# Reading an Antibody Interface Through Its Mutations

The target is a type II toxin-antitoxin system RelE/ParE family toxin from an Ignavibacteriales bacterium.

Target sequence: MNFIVNFTFDAAADLKEIYKYILFNDSERSADNFVDNLRSKCLELKSYPHRGHVPPELQLLHIQDFLEIHYKTYRIIYRINKKDVLIHCILDGRREMEKLLQERLLG

Starting antibody, heavy and light chains: VH: EVKLQQSGAELARPGTSVKLSCKASGYTSTVYLIQWIKQRPGQGLEWIGAVLVDDDLARFSQKFKGKATLTADKSSSTAYMQLSSLSSEDSAVYFCARSAPPGRNGKKKRKDYWGQGTSVTVSA VL: DIVMTQSQKFMSTSIGDRVSITCKASQNIDDALAWYQQKPGQSPKLLIYSASNRYTGVPDRFIGSESGTDFTLTISNMQSEDLADYFCQQDYTGNLAFGAGTKLELK

Every structure and effect described here was computed from modelled interfaces, not measured by experiment; residues are numbered sequentially along each chain.

## 1. Heavy threonine 30 to glycine, leucine 52 to valine, aspartate 54 to glutamate

The first mutant changed the starting antibody, which served as the parent sequence. Heavy Thr30, in CDR-H1, made only marginal contact with the target's Lys16. In CDR-H2, heavy Leu52 lay against target Lys20 and Phe24, while heavy Asp54 formed salt bridges with target Lys16 and Lys20.

Computed scoring of the triple mutant against the target placed it level with the parent sequence, which was kept. Gly30 touched nothing steadily, Val52 only grazed target Leu23, and Glu54 kept its bridge to Lys16 alone. Heavy Arg98 and Lys108 gained salt bridges with target Glu28, but light Asp31 lost its bridge to target Arg29. These gains and losses may have roughly cancelled out.

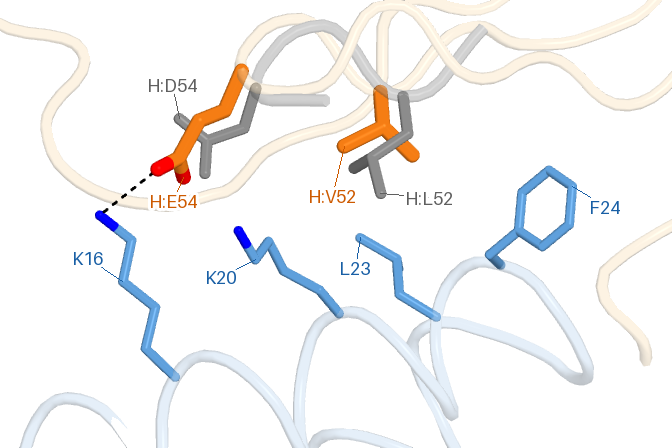
Heavy leucine 52 to valine and aspartate 54 to glutamate, with the old side chains in gray, the new ones in orange and target Lys16, Lys20, Leu23 and Phe24 in blue. Only one of the repeated predictions is pictured each time, with dashes for its possible hydrogen bonds; the text counts only contacts that most of the models share.

## 2. Heavy valine 31 to proline, aspartate 54 to glutamate, proline 101 to tryptophan

Heavy Val31, in CDR-H1, rested on target Lys16, Tyr19 and Lys20. Heavy Asp54 bridged Lys16 and Lys20, and heavy Pro101, in CDR-H3, sat against target Glu28 and Arg29.

The triple mutant was predicted to be beneficial for binding relative to the parent sequence, and it became the new parent. Pro31 kept all of Val31's contacts, and Glu54 kept both salt bridges. Trp101 covered Glu28, Arg29 and Asp32, and its backbone hydrogen-bonded to Glu28. The larger aromatic surface of tryptophan probably helped, although the three mutations were not separated.

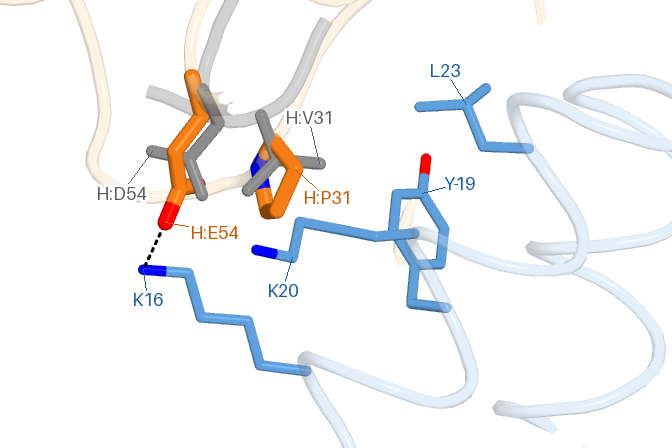
Heavy valine 31 to proline and aspartate 54 to glutamate, near target Lys16, Tyr19, Lys20 and Leu23.

## 3. Heavy arginine 104 to lysine

Heavy Arg104, in CDR-H3, lay against target Arg39, a residue of the same charge.

Against the target, the mutant was predicted to perform on par with the parent sequence, which was retained. Lys104 left Arg39 and only brushed target Asp36. Giving up a contact between like charges plausibly cost little.

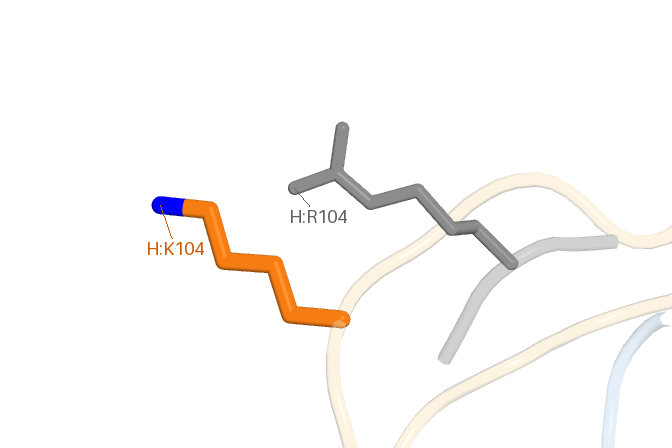
Heavy arginine 104 to lysine, with the old binder laid onto the new pose and no target residue close enough to be drawn.

## 4. Heavy proline 31 to tyrosine

Heavy Pro31, now part of the parent sequence, rested on target Lys16, Tyr19 and Lys20.

Binding to the target was predicted to be severely impaired, so proline stayed. The model could not place Tyr31 with confidence, and no contact explains the loss. One possibility is that the bulky ring did not fit where the compact proline had.

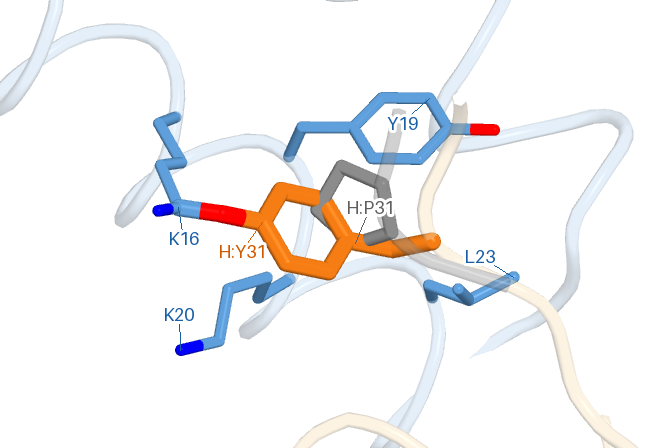
Heavy proline 31 to tyrosine, near target Lys16, Tyr19, Lys20 and Leu23.

## 5. Heavy leucine 52 to arginine

In the parent sequence, heavy Leu52 made nonpolar contact with target Phe24 and with the side chain of target Lys20.

Mutant versus parent sequence, predicted binding was much weaker, and leucine was kept. The Arg52 side chain did hydrogen-bond to the backbone of Lys20 and touch target Leu23, but it lost Phe24. It also brought a positive charge close to that of Lys20, and this repulsion probably outweighed the new hydrogen bond.

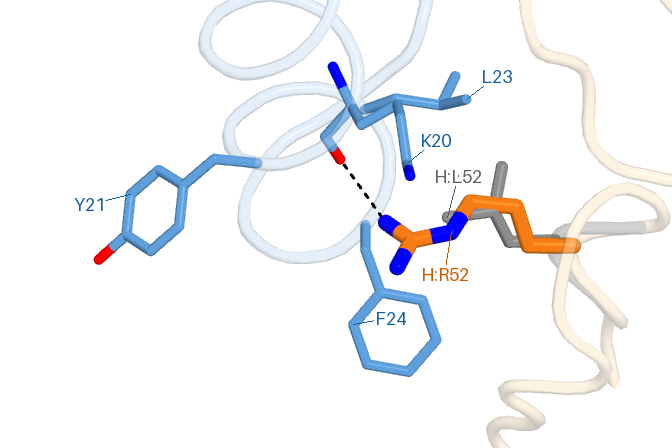
Heavy leucine 52 to arginine, near target Lys20, Tyr21, Leu23 and Phe24.

## 6. Heavy leucine 57 to lysine

Heavy Leu57, also in CDR-H2, covered part of target Phe24.

With the parent sequence as the baseline, this mutation was expected to raise affinity for the target, and it was carried forward. Lys57 still lay against Phe24, as its long hydrocarbon stretch allows. Heavy Lys74 also came near target Lys16, a pairing of like charges that should not help. The contacts therefore do not show where the gain came from.

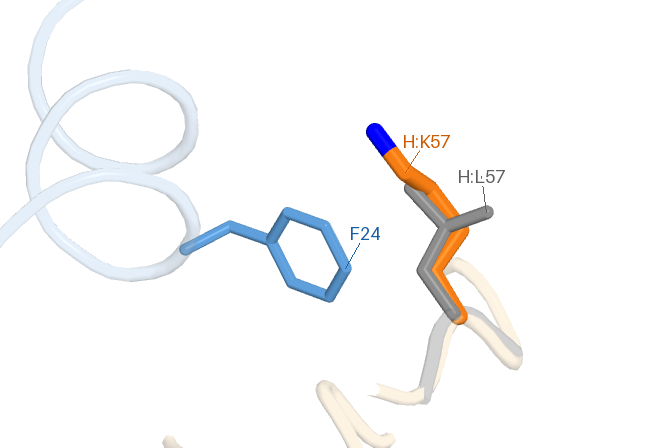
Heavy leucine 57 to lysine, beside target Phe24.

## 7. Heavy leucine 33 to threonine, aspartate 55 to glycine, arginine 59 to asparagine; light serine 50 to arginine

Heavy Leu33 touched target Leu23, and heavy Asp55 formed a salt bridge with target Lys20. The heavy Arg59 side chain hydrogen-bonded to the backbone of target Phe24 and lay against that residue. Light Ser50, in CDR-L2, made slight contact with target Arg29.

Computed scoring placed the quadruple mutant far below the parent sequence, which remained in place. None of the four new residues was positioned confidently. The set removed a nonpolar contact and a salt bridge while adding a positive charge on the side facing Arg29, but the individual contributions cannot be told apart.

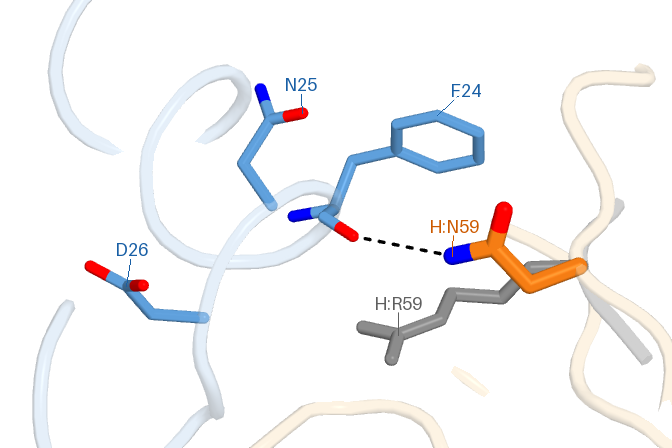
Heavy arginine 59 to asparagine, near target Phe24, Asn25 and Asp26.

## 8. Heavy lysine 57 to leucine, serine 99 to threonine, tryptophan 101 to glycine

Heavy Lys57 lay on target Phe24, heavy Ser99 had a faint contact with target Glu28, and heavy Trp101 covered target Arg29 and Asp32.

The triple mutant was predicted to be detrimental to binding relative to the parent sequence, which stayed unchanged. Leu57 and Thr99 kept their predecessors' contacts, whereas Gly101 only grazed Glu28. The light chain gained contacts with Arg29, through Ala32 and a salt bridge from Asp91, but these evidently did not compensate. Losing the tryptophan's broad surface is a likely contributor, and the return to leucine at 57 may be another.

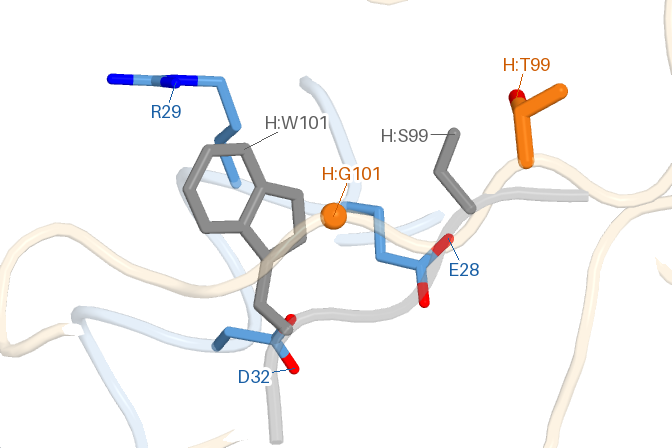
Heavy tryptophan 101 to glycine and serine 99 to threonine, near target Glu28, Arg29 and Asp32.

## 9. Heavy lysine 108 to valine

Heavy Lys108, in CDR-H3, lay against two acidic target residues, Asp32 and Asp36.

Against the target, the mutant was predicted to perform worse than the parent sequence, so lysine was kept. Val108 had no steady target contact, and heavy Asn105 lost its hydrogen bond to target Ser40. Valine is shorter and uncharged, so it could not replace lysine's attraction to the two aspartates.

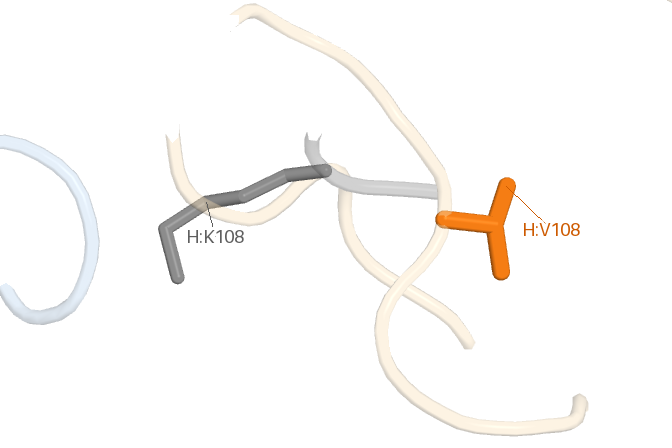
Heavy lysine 108 to valine, with the old binder laid onto the new pose and no target residue close enough to be drawn.

## 10. Heavy proline 31 to tyrosine, lysine 57 to phenylalanine, asparagine 105 to tyrosine; light serine 50 to glutamate

Heavy Pro31 rested on target Lys16, Tyr19 and Lys20, and heavy Lys57 on target Phe24. Heavy Asn105 hydrogen-bonded to target Ser40 and, through its backbone, to target Asp36. Light Ser50 just reached target Arg29.

Binding to the target was predicted to be severely impaired, and the parent sequence was retained. Light Glu50 did gain a salt bridge with Arg29, but the whole antibody shifted. Tyr31 moved onto target Leu15, Lys16 and Val35, Phe57 left Phe24 for Lys20, and Tyr105 met target Asn37 and Ser40. Heavy Leu52 lost Phe24, and heavy Glu54 lost its bridge to Lys20. The displaced CDR-H2 contacts probably account for part of the drop.

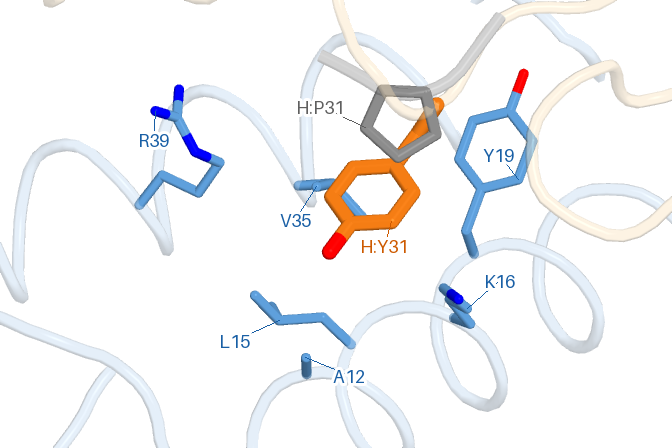
Heavy proline 31 to tyrosine, with the old binder laid onto the new pose, near target Ala12, Leu15, Lys16, Tyr19, Val35 and Arg39.

## 11. Heavy proline 102 to valine

Heavy Pro102, in CDR-H3, had no steady contact with the target.

Mutant versus parent sequence, predicted binding was equivalent, and the parent was kept. Val102 did not touch the target either. Small changes nearby, including a new hydrogen bond from heavy Ser99 to target Glu28, brought no clear benefit.

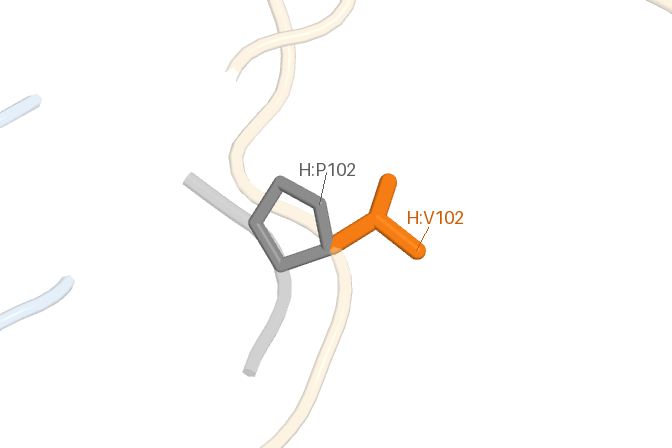
Heavy proline 102 to valine, with no target residue close enough to be drawn.

## 12. Heavy arginine 59 to asparagine

This mutation, seen earlier in a group, was now tested alone. The Arg59 side chain hydrogen-bonded to the backbone of target Phe24 and lay against that residue.

With the parent sequence as the baseline, the mutation was expected to lower affinity for the target, and arginine stayed. Asn59 still touched Phe24 but lost the hydrogen bond, probably because its side chain is shorter.

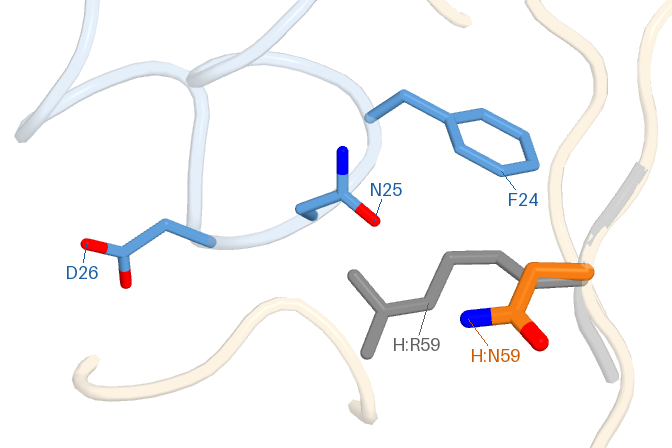
Heavy arginine 59 to asparagine, near target Phe24, Asn25 and Asp26.

## 13. Light leucine 33 to valine

Light Leu33, in CDR-L1, had no steady contact with the target.

Computed scoring placed the mutant level with the parent sequence, which was kept. Val33 made no steady contact either, consistent with a modest trim between two nonpolar side chains away from the interface.

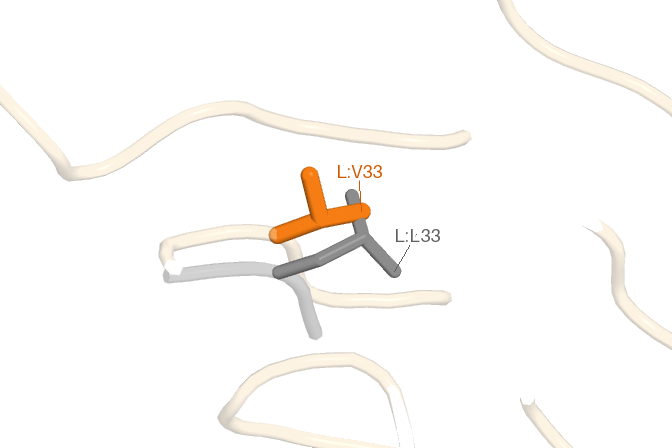
Light leucine 33 to valine, with no target residue close enough to be drawn.

## 14. Heavy serine 99 to alanine, proline 102 to valine, glycine 103 to lysine, aspartate 112 to valine

All four positions lie in CDR-H3. Heavy Ser99 barely met target Glu28, and heavy Gly103 barely met target Asp36. Heavy Pro102 and Asp112 had no steady target contact.

The quadruple mutant was predicted to be beneficial for binding relative to the parent sequence, and it became the new parent. Lys103 formed a salt bridge with Asp36. Elsewhere, heavy Lys108 bridged target Asp32, and heavy Arg110 bridged Glu28. Added positive charge facing an acidic patch is a plausible reason, though the mutations' shares remain unknown.

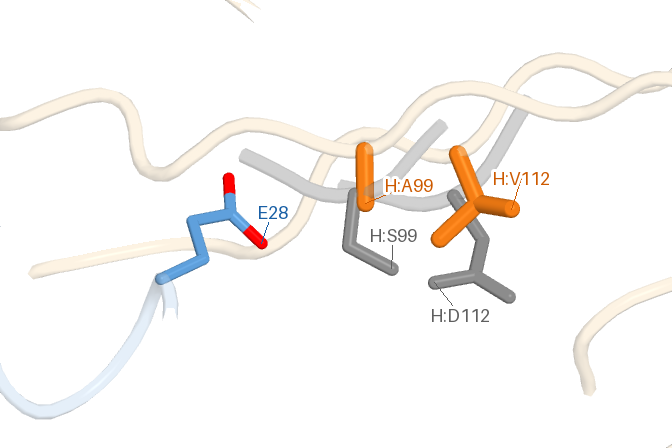
Heavy serine 99 to alanine and aspartate 112 to valine, near target Glu28.

## 15. Heavy proline 31 to leucine, arginine 110 to phenylalanine; light leucine 33 to phenylalanine, serine 50 to alanine

Heavy Pro31 rested on target Lys16, Tyr19 and Lys20, and heavy Arg110 formed a salt bridge with target Glu28. Light Leu33 and Ser50 each had a slight contact with target Arg29.

Against the target, the quadruple mutant was predicted to perform far worse than the parent sequence, which was retained. Leu31 kept proline's contacts, while Phe110 moved onto Arg29 and Asp32 without the bridge to Glu28. Both light-chain contacts disappeared, as did heavy Glu54's bridge to Lys20. Lost charge pairing probably contributed, but no single mutation can be blamed.

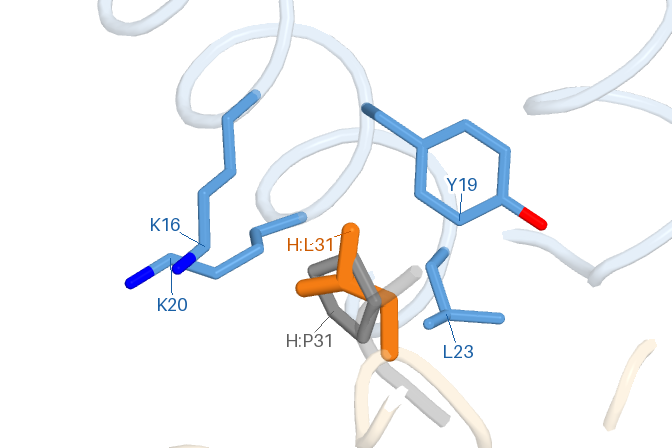
Heavy proline 31 to leucine, near target Lys16, Tyr19, Lys20 and Leu23.

## 16. Light leucine 33 to methionine

Light Leu33 made only slight contact with target Arg29.

Binding to the target was predicted to be preserved, and the parent sequence did not change. Met33 lost that slight contact, which had probably contributed little.

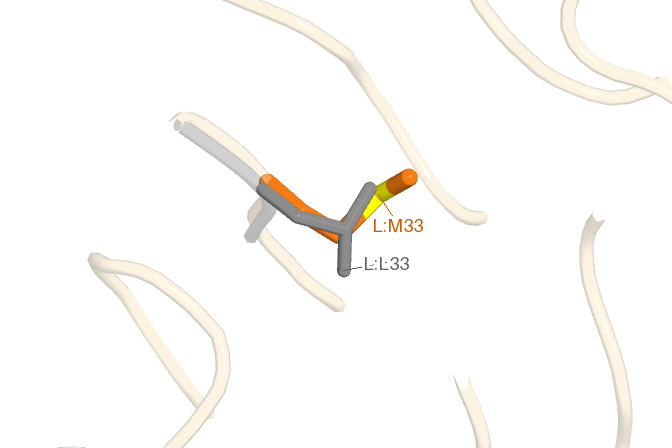
Light leucine 33 to methionine, with no target residue close enough to be drawn.

## The final design

The best design overall was the parent sequence established by the fourteenth mutant, predicted to bind far better than the starting antibody. Its heavy chain carried proline 31, glutamate 54, lysine 57, alanine 99, tryptophan 101, valine 102, lysine 103 and valine 112; its light chain was unchanged.

Final antibody, heavy and light chains: VH: EVKLQQSGAELARPGTSVKLSCKASGYTSTPYLIQWIKQRPGQGLEWIGAVLVEDDKARFSQKFKGKATLTADKSSSTAYMQLSSLSSEDSAVYFCARAAWVKRNGKKKRKVYWGQGTSVTVSA VL: DIVMTQSQKFMSTSIGDRVSITCKASQNIDDALAWYQQKPGQSPKLLIYSASNRYTGVPDRFIGSESGTDFTLTISNMQSEDLADYFCQQDYTGNLAFGAGTKLELK

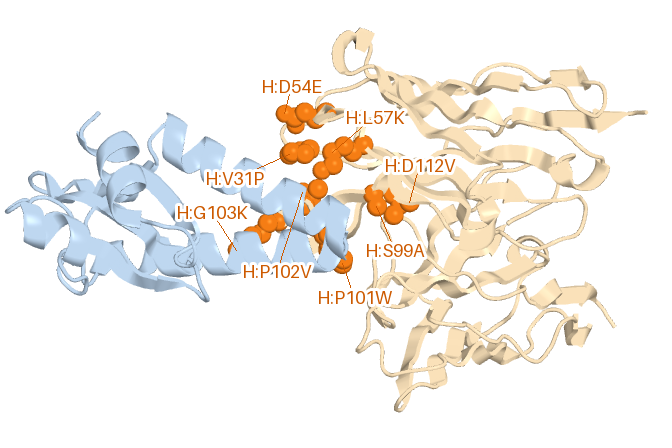
The whole final complex, with the target in pale blue, the binder in pale orange and the side chains that differ from the start as orange spheres.

## What this target wants from a binder

The predictions favored a heavy chain that matches the target's charges and covers its nonpolar spots. Around target Lys16 and Lys20, they favored acids at heavy 54 and 55, although 55 was changed only within a group. Proline suited heavy 31. Tyrosine there was strongly disfavored on its own, and leucine failed only in company.

Near target Leu23 and Phe24, leucine looked best at heavy 52, where arginine put a positive charge too close to Lys20. Lysine was favored over leucine at heavy 57, for reasons the contacts leave open. Arginine at heavy 59 earned its place through its hydrogen bond to the backbone of Phe24.

CDR-H3 faces target Glu28, Asp32 and Asp36, and there the predictions favored positive side chains. The evidence is clearest for lysine at heavy 108, and less direct for lysine at 103 and arginine at 110. Tryptophan at heavy 101 appeared useful beside Arg29 and Asp32, though it was never tested alone.

In the light chain, Asp31 and Asp91 paired with target Arg29 in the final model, but neither was mutated. Light 33 tolerated valine and methionine, so it offers little leverage. The main things to avoid are positive charge beside Lys20, a bulky ring at heavy 31, and the loss of the positive charge at heavy 108.